# Mutations in a minibinder against antitoxin HicB

The target is antitoxin HicB from Pseudomonadota.

Target sequence: MNTMTHKGYTARIEFDERDAIFAGRILGTADVIGFHGETVAELRAAFEEAVDDYLATCAHIGKQPLKPVSGNMMLRVPPEVHLQAQIAAQAHGQSLNQWAAEVFRKAALA

Starting binder sequence: MKADEVILRPSPTERRRYTVAVLAGDRPLYLVVTGAESSEELIAAVLEEYRRAYGISEEEYEELRRFLRRRIRI

Folding the sequences together gives this model.
Amino acid sequence: MNTMTHKGYTARIEFDERDAIFAGRILGTADVIGFHGETVAELRAAFEEAVDDYLATCAHIGKQPLKPVSGNMMLRVPPEVHLQAQIAAQAHGQSLNQWAAEVFRKAALA
Amino acid sequence: MKADEVILRPSPTERRRYTVAVLAGDRPLYLVVTGAESSEELIAAVLEEYRRAYGISEEEYEELRRFLRRRIRI
């Protein structure tokens, strides 16, 4: 598990081998919010402070803070597309959600 | 590259933690830096994260570095 959550914000955590630290980045918003720490305790504290400071700074400068998306979405597709997606997911050993997330990721990064 | 403002907040209870907001038009950065023991370390952390986030040129990097050096003292 490489995610953390605080006040509705979720961060992805990675280990940075160059500096031997954990680095985190808030997901699901256009604003770039980062933090890092050398231990799990430091990383958690930095994450919570990053969220709190982002909110406080937005309030100070009169900016509406950007809220992260939930990751829940409803899609309506033609029935034959729905069936083909289910078949493709099964062929890859994935749930429909897992398969679709990978497809969306690739298309969004293209 | 032209930053408009830097807001630096040292933690009152944690000596080596700093919160830095670089307010630069439509490319802001909000960063918590842990473990910086000098202004140059803090500036380097901010620059590296800004470069990673926005992919800035060497010219923009140096502009931002000069801007941060005028604003950041710990």

All structures here are computer models, and the binding outcomes drawn from them are predictions, not measurements.

Design 1. V32L is expected to help binding relative to the starting binder. Position 32 lies on the binder's third strand, whose backbone hydrogen-bonds to target G34 and H36. Leucine keeps that pairing and sits against the same target residues as valine: F35, A46, E49 and A50. Nearby, binder T34 gains a hydrogen bond to target E42. The longer side chain may fill this largely nonpolar patch more completely. V32L is carried forward.

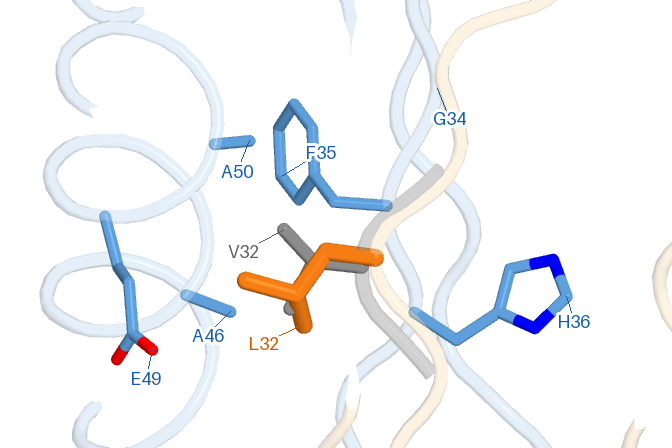
V32L, with the old side chain in gray, the new one in orange, and target G34, F35, H36, A46, E49 and A50 in blue. Throughout, dashed lines are the polar contacts of just the one model drawn; the description keeps to bonds found in a majority of the models.

Design 2. With S11H, computed binding goes down from the best design so far. Binder S11, in a loop, hydrogen-bonds to target E49, whereas histidine only grazes that residue. A small hydroxyl probably reaches the carboxylate from a position where a bulkier ring cannot. Serine stays.

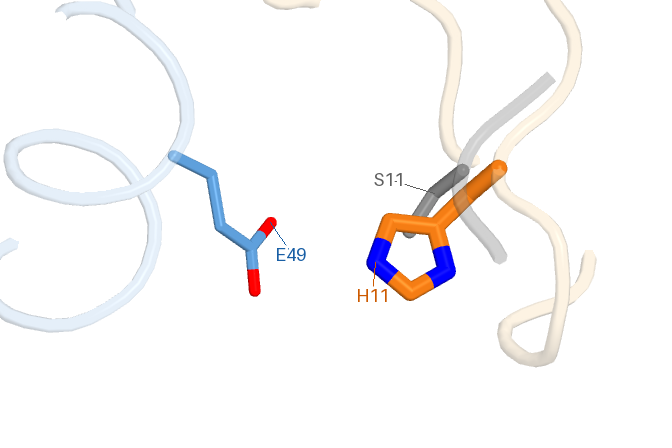
S11H beside target E49.

Design 3. L23I+L31I+L32V sharply decreases predicted affinity. On the binder's second strand, L23 rests against target I61, and on the third, L31 rests against target G34. Both isoleucines make only faint contact. Valine at 32 keeps its side-chain neighbors but loses the backbone bond to target H36, and the hydrogen bonds from binder T19 to target D53 and binder T34 to target E42 also go. Reversing the mutation of design 1 plausibly accounts for some of the loss, but the three effects cannot be separated. None is kept.

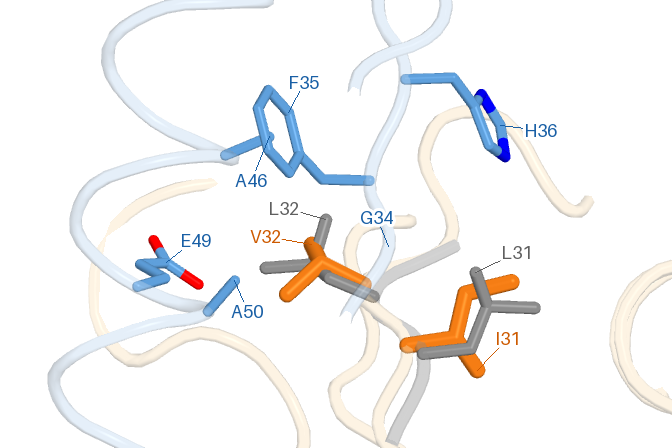
L31I+L32V with target G34, F35, H36, A46, E49 and A50.

Design 4. E49H is expected to hurt. Binder E49, on the first helix, forms a salt bridge with target R25, while histidine finds no lasting partner. Binder E48 gains a salt bridge with target R18, but binder R52 also comes close to that like charge. Binder L32 loses its backbone bond to target H36, and binder T34 its bond to target E42. The likely cause is that a mostly neutral histidine cannot replace an acid facing arginine. The mutation is dropped.

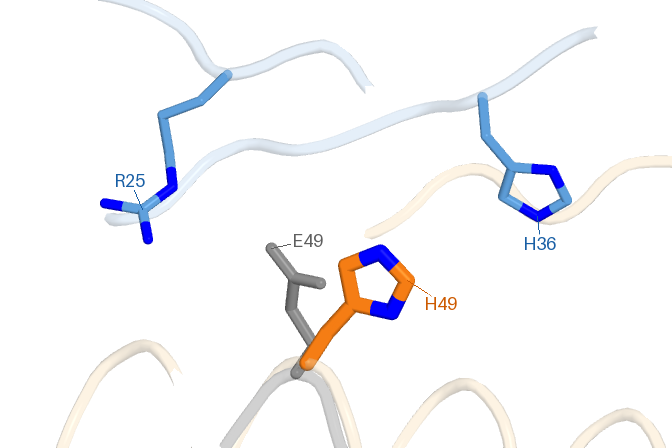
E49H with target R25 and H36.

Design 5. Predicted affinity decreases with R17H+L29Y+Y30I. On the binder's second strand, histidine gives up the salt bridge from R17 to target E49 and the contact with target A46. Binder Y30, on the third strand, lies against target D31, I33 and Y54 and pairs its backbone with target V32 and G34, while isoleucine only leans on target V32. The binder shifts, so that its L31 takes over this pairing, and its new loop residue Y29 meets target D31, Y54 and K63 and bonds to the backbone of target V32. These gains apparently fall short of the losses, and the best design so far is unchanged.

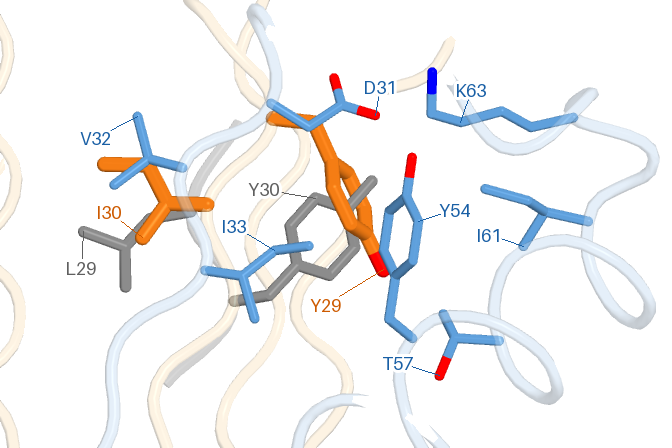
L29Y+Y30I with target D31, V32, I33, Y54 and K63.

Design 6. Computed binding goes down steeply with S11Y+Y30V+L32T. The mutations replace the binder serine that bonds to target E49, the tyrosine against target I33 and Y54, and the leucine against target F35, A46 and A50. The binder can no longer be placed reliably, so there are no new contacts to explain the result. Shrinking two side chains on the pairing strand, and making one of them polar, may be part of the reason. The set is discarded.

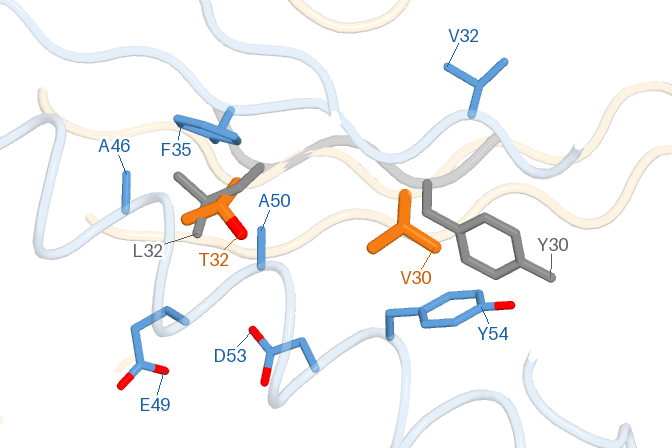
Y30V+L32T with target V32, F35, A46, A50 and Y54.

Design 7. S11H+P28S+Y30N is expected to hurt badly. Binder H11 again lacks the hydrogen bond to target E49. Binder N30 keeps its backbone pairing and still touches target Y54, but loses the tyrosine's contacts with target D31 and I33. In the preceding binder loop, S28 engages target D31 more closely than proline and adds a backbone bond to target V32. Farther along, the bonds to target H36 and E42 from binder L32 and T34 disappear. The drop exceeds that of S11H alone, so the other two mutations together add to it, perhaps through loss of the aromatic ring. None is retained.

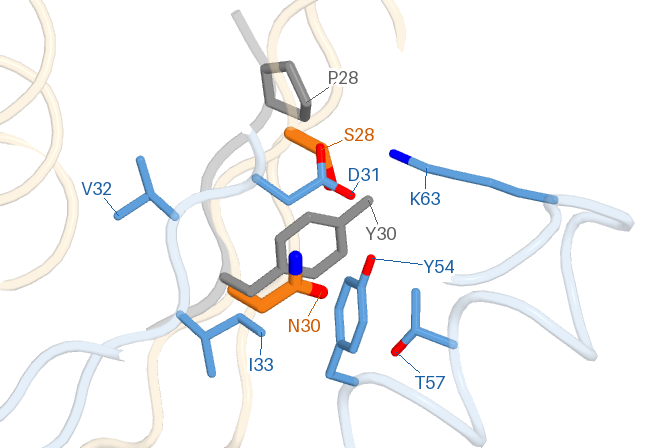
P28S+Y30N with target D31, V32, I33 and Y54.

Design 8. T19D+L29Y+Y30I brings a large decrease in predicted affinity. Binder T19, on the second strand, touches and hydrogen-bonds to target D53, while binder L29 and Y30 lie along the target's strand around V32. The mutant's placement is too uncertain to describe. Design 5 has the same mutations at 29 and 30 and still docks, which casts suspicion on T19D: it would put one negative charge against another. The best design so far stands.

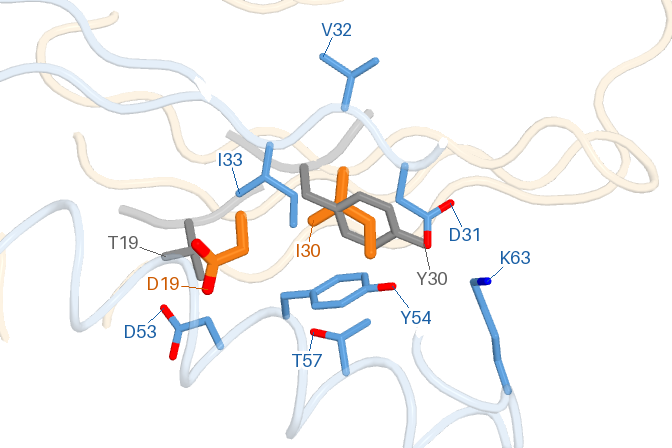
T19D+Y30I with target D31, V32, I33, D53 and Y54.

Design 9. With S11N+L32F+E49H, computed binding goes far down. The mutations alter the binder residues that hydrogen-bond to target E49, fill the patch by target F35 and pair with target R25, and the model finds no dependable arrangement of the complex. E49H alone costs less, so the other two seem to add to the damage. Phenylalanine may be too large for the space leucine occupies, though no design tests it alone. All three are dropped.

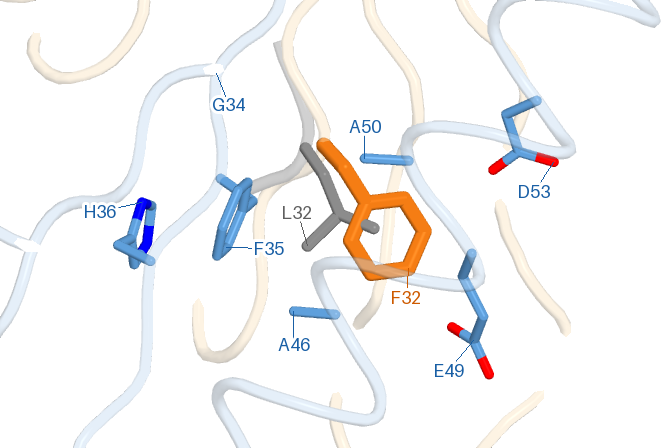
L32F with target G34, F35, H36, A46, E49 and A50.

Design 10. T19S+L31I+A53I is expected to hurt considerably. Binder S19 preserves the threonine's contacts with target D53, and on the first helix, I53 reaches target R25 as well as the target V32 that alanine touches. Binder R9 also settles against target T57. However, binder I31 only skims target G34, binder Y54 leaves target V32, and binder L32 and T34 lose their bonds to target H36 and E42. Extra bulk at 53 may displace the helix, but the contacts do not clearly explain so large a loss. The set is not kept.

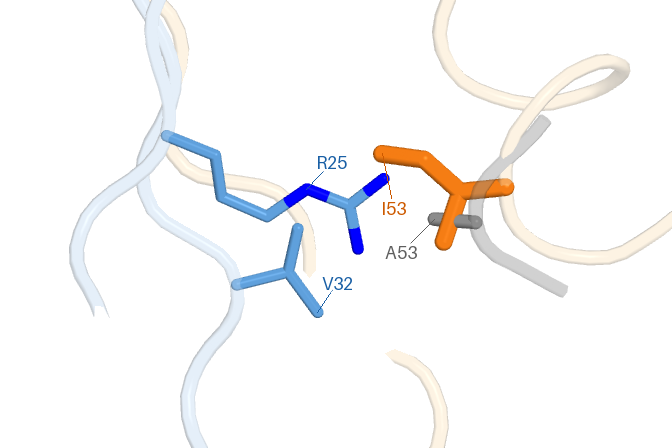
A53I with target R25 and V32.

Design 11. Predicted affinity decreases greatly with L32P. The backbone of binder L32 pairs with target G34 and H36, and with proline there, no trustworthy complex emerges. Proline has no amide hydrogen to donate and fits poorly within a strand, so it probably breaks the pairing between the proteins. Leucine stays.

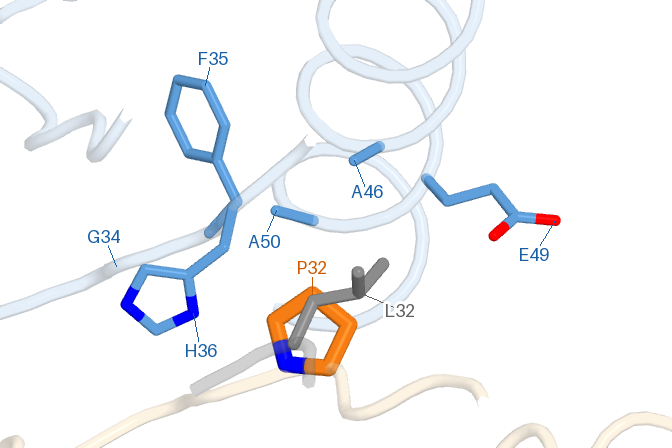
L32P with target G34, F35, H36, A46, E49 and A50.

Design 12. R9T sends computed binding sharply down. From the binder's first strand, R9 reaches a target helix, forming a salt bridge with D53 and a hydrogen bond to T57. Threonine makes no persistent contact, presumably because it has neither the length nor the positive charge. Arginine stays.

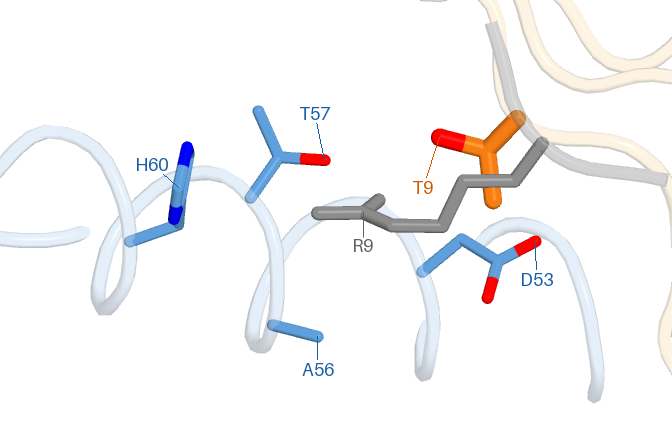
R9T with target D53, A56, T57 and H60.

Design 13. Y30S is expected to hurt severely. Binder Y30 covers target D31, I33 and Y54, and the serine variant has no well-defined position on the target. Serine could in principle make the same backbone bonds to target V32 and G34, which suggests that the pairing needs support from a large side chain. The mutation is rejected.

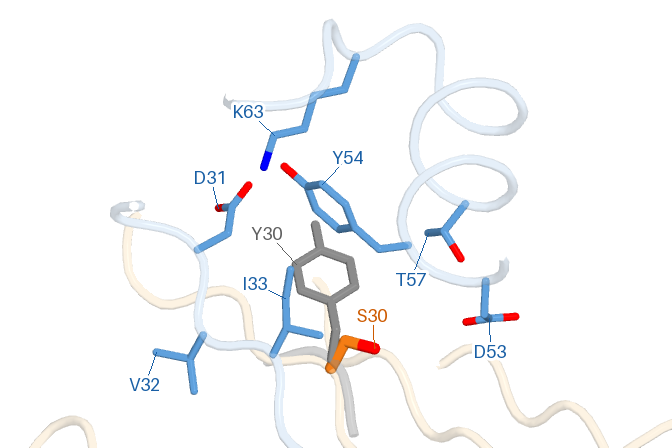
Y30S with target D31, V32, I33 and Y54.

Design 14. With E14R+L31I+Y54F, predicted affinity increases. Binder E14, in a loop, has no regular partner, whereas arginine lies against target E42 and forms a salt bridge with it. On the binder's first helix, F54 touches target V32 as the tyrosine does. The binder also shifts. Where its L31 merely rests on target G34, I31 pairs its backbone with target V32 and G34 and sits against target I33 and Y54, largely taking over the role of binder Y30. Binder T13 gains a hydrogen bond to target E49, and binder R17 and P28 reach target A45 and A30, respectively. Reversing a charge near an acidic helix is a plausible benefit, but no mutation is isolated, and L31I also appears in designs 3 and 10, which fare much worse. All three are carried forward.

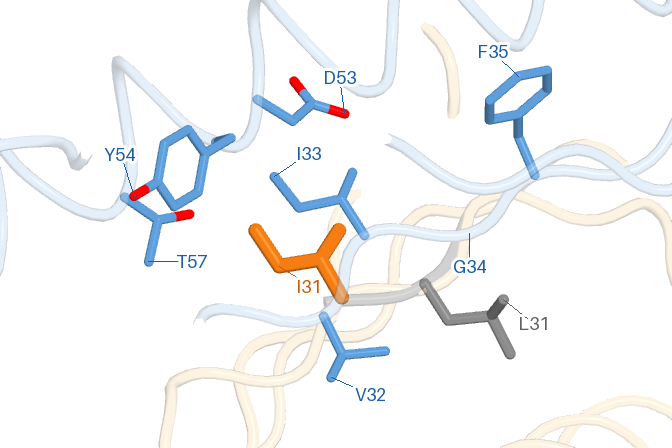
L31I with target V32, I33, G34, F35 and Y54.

Design 15. G35L makes computed binding go up from the best design so far. Glycine at this position on the binder's third strand has no stable contact, while leucine reaches target E38. Binder R14 gains a salt bridge with that same glutamate and lies less closely against target E42. Leucine may lengthen the interface by covering the nonpolar stem of target E38, and the added charge pair may contribute too. G35L is carried forward.

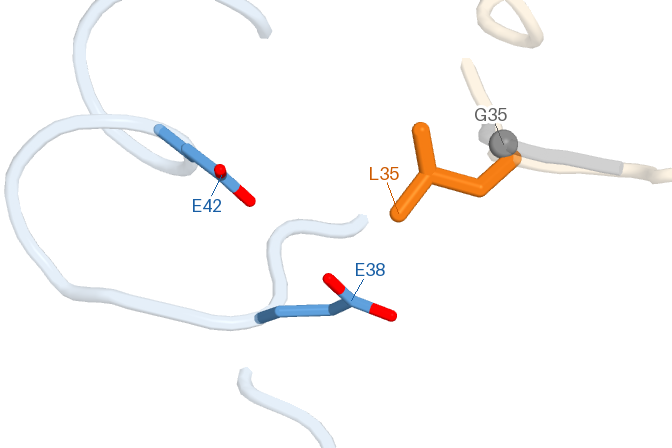
G35L with target E38 and E42.

Design 16. L29Y is expected to hurt. In the shifted arrangement, binder loop residue L29 nestles against target D31, Y54 and T57. Tyrosine keeps the backbone hydrogen bonds to target D31 and V32, but trades target Y54 and T57 for C58, I61 and K63. Binder I31 also loses contact with target I33. The ring may be too long for the leucine's place, settling farther along the target helix and loosening the packing beside it. Leucine stays.

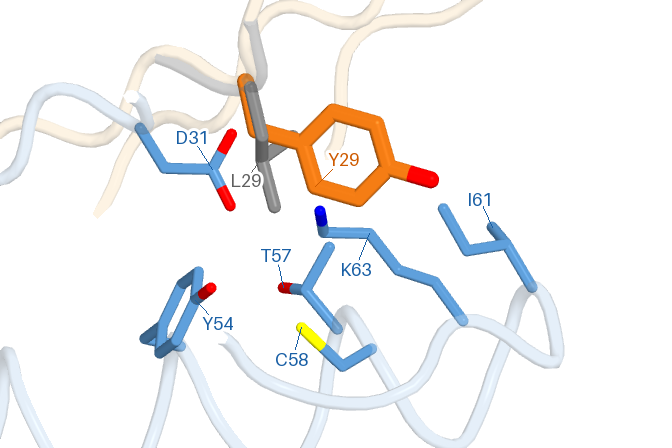
L29Y with target D31, Y54, T57, C58, I61 and K63.

The best design overall is design 15, which carries E14R+L31I+V32L+G35L+Y54F. Its predicted binding is far better than that of the starting binder, and its interface is modeled with confidence.

Final binder sequence: MKADEVILRPSPTRRRRYTVAVLAGDRPLYILVTLAESSEELIAAVLEEYRRAFGISEEEYEELRRFLRRRIRI

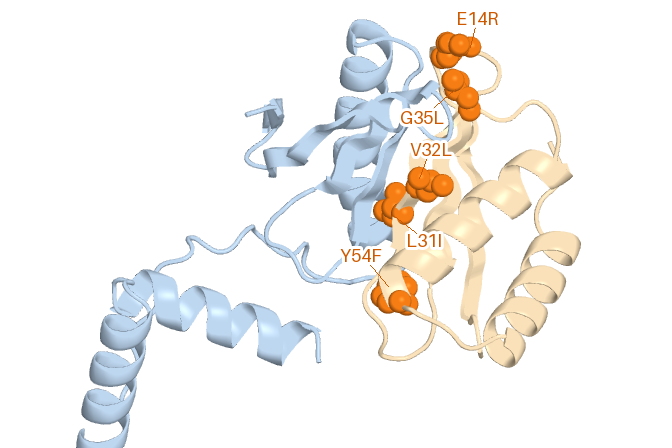
The whole final complex, with the target in pale blue, the binder in pale orange, and the side chains that differ from the start as orange spheres.

The predictions favor a binder strand that pairs with the backbone of target V32, G34 and H36, supported by nonpolar side chains. In the final binder, L29, I31 and V33 make this pairing. Binder L29 lies against target Y54 and T57, I31 against target I33 and Y54, and V33 against target F35, A46 and A50. Before the strand shifts by one residue, binder positions 30 and 32 fill the latter two sites, so the preferences are best read as belonging to places on the target: a sizable hydrophobic group by I33 and Y54, and a medium aliphatic one by F35. Around this core, binder L23 meets target I61, binder L35 meets target E38, and binder Y30, A53 and F54 cover target V32.

For the target's acidic surface, the predictions favor arginines and small hydroxyl side chains. Binder R14 pairs with target E38 and E42, and binder R17 with target E49. Binder S11 and T13 hydrogen-bond to target E49, and binder T19 to target D53. Binder R9 and E49 are also favored over the replacements tried, although their early salt bridges are absent from the final model, where they contact target T57 and H36, respectively.

The predictions disfavor proline in the pairing strand, a small polar residue against target I33 and Y54, threonine at binder position 9, histidine at 11 or 49, and tyrosine at 29. An acid facing target D53 and an aromatic ring in the patch by target F35 also look unfavorable, though that evidence comes only from combined mutations.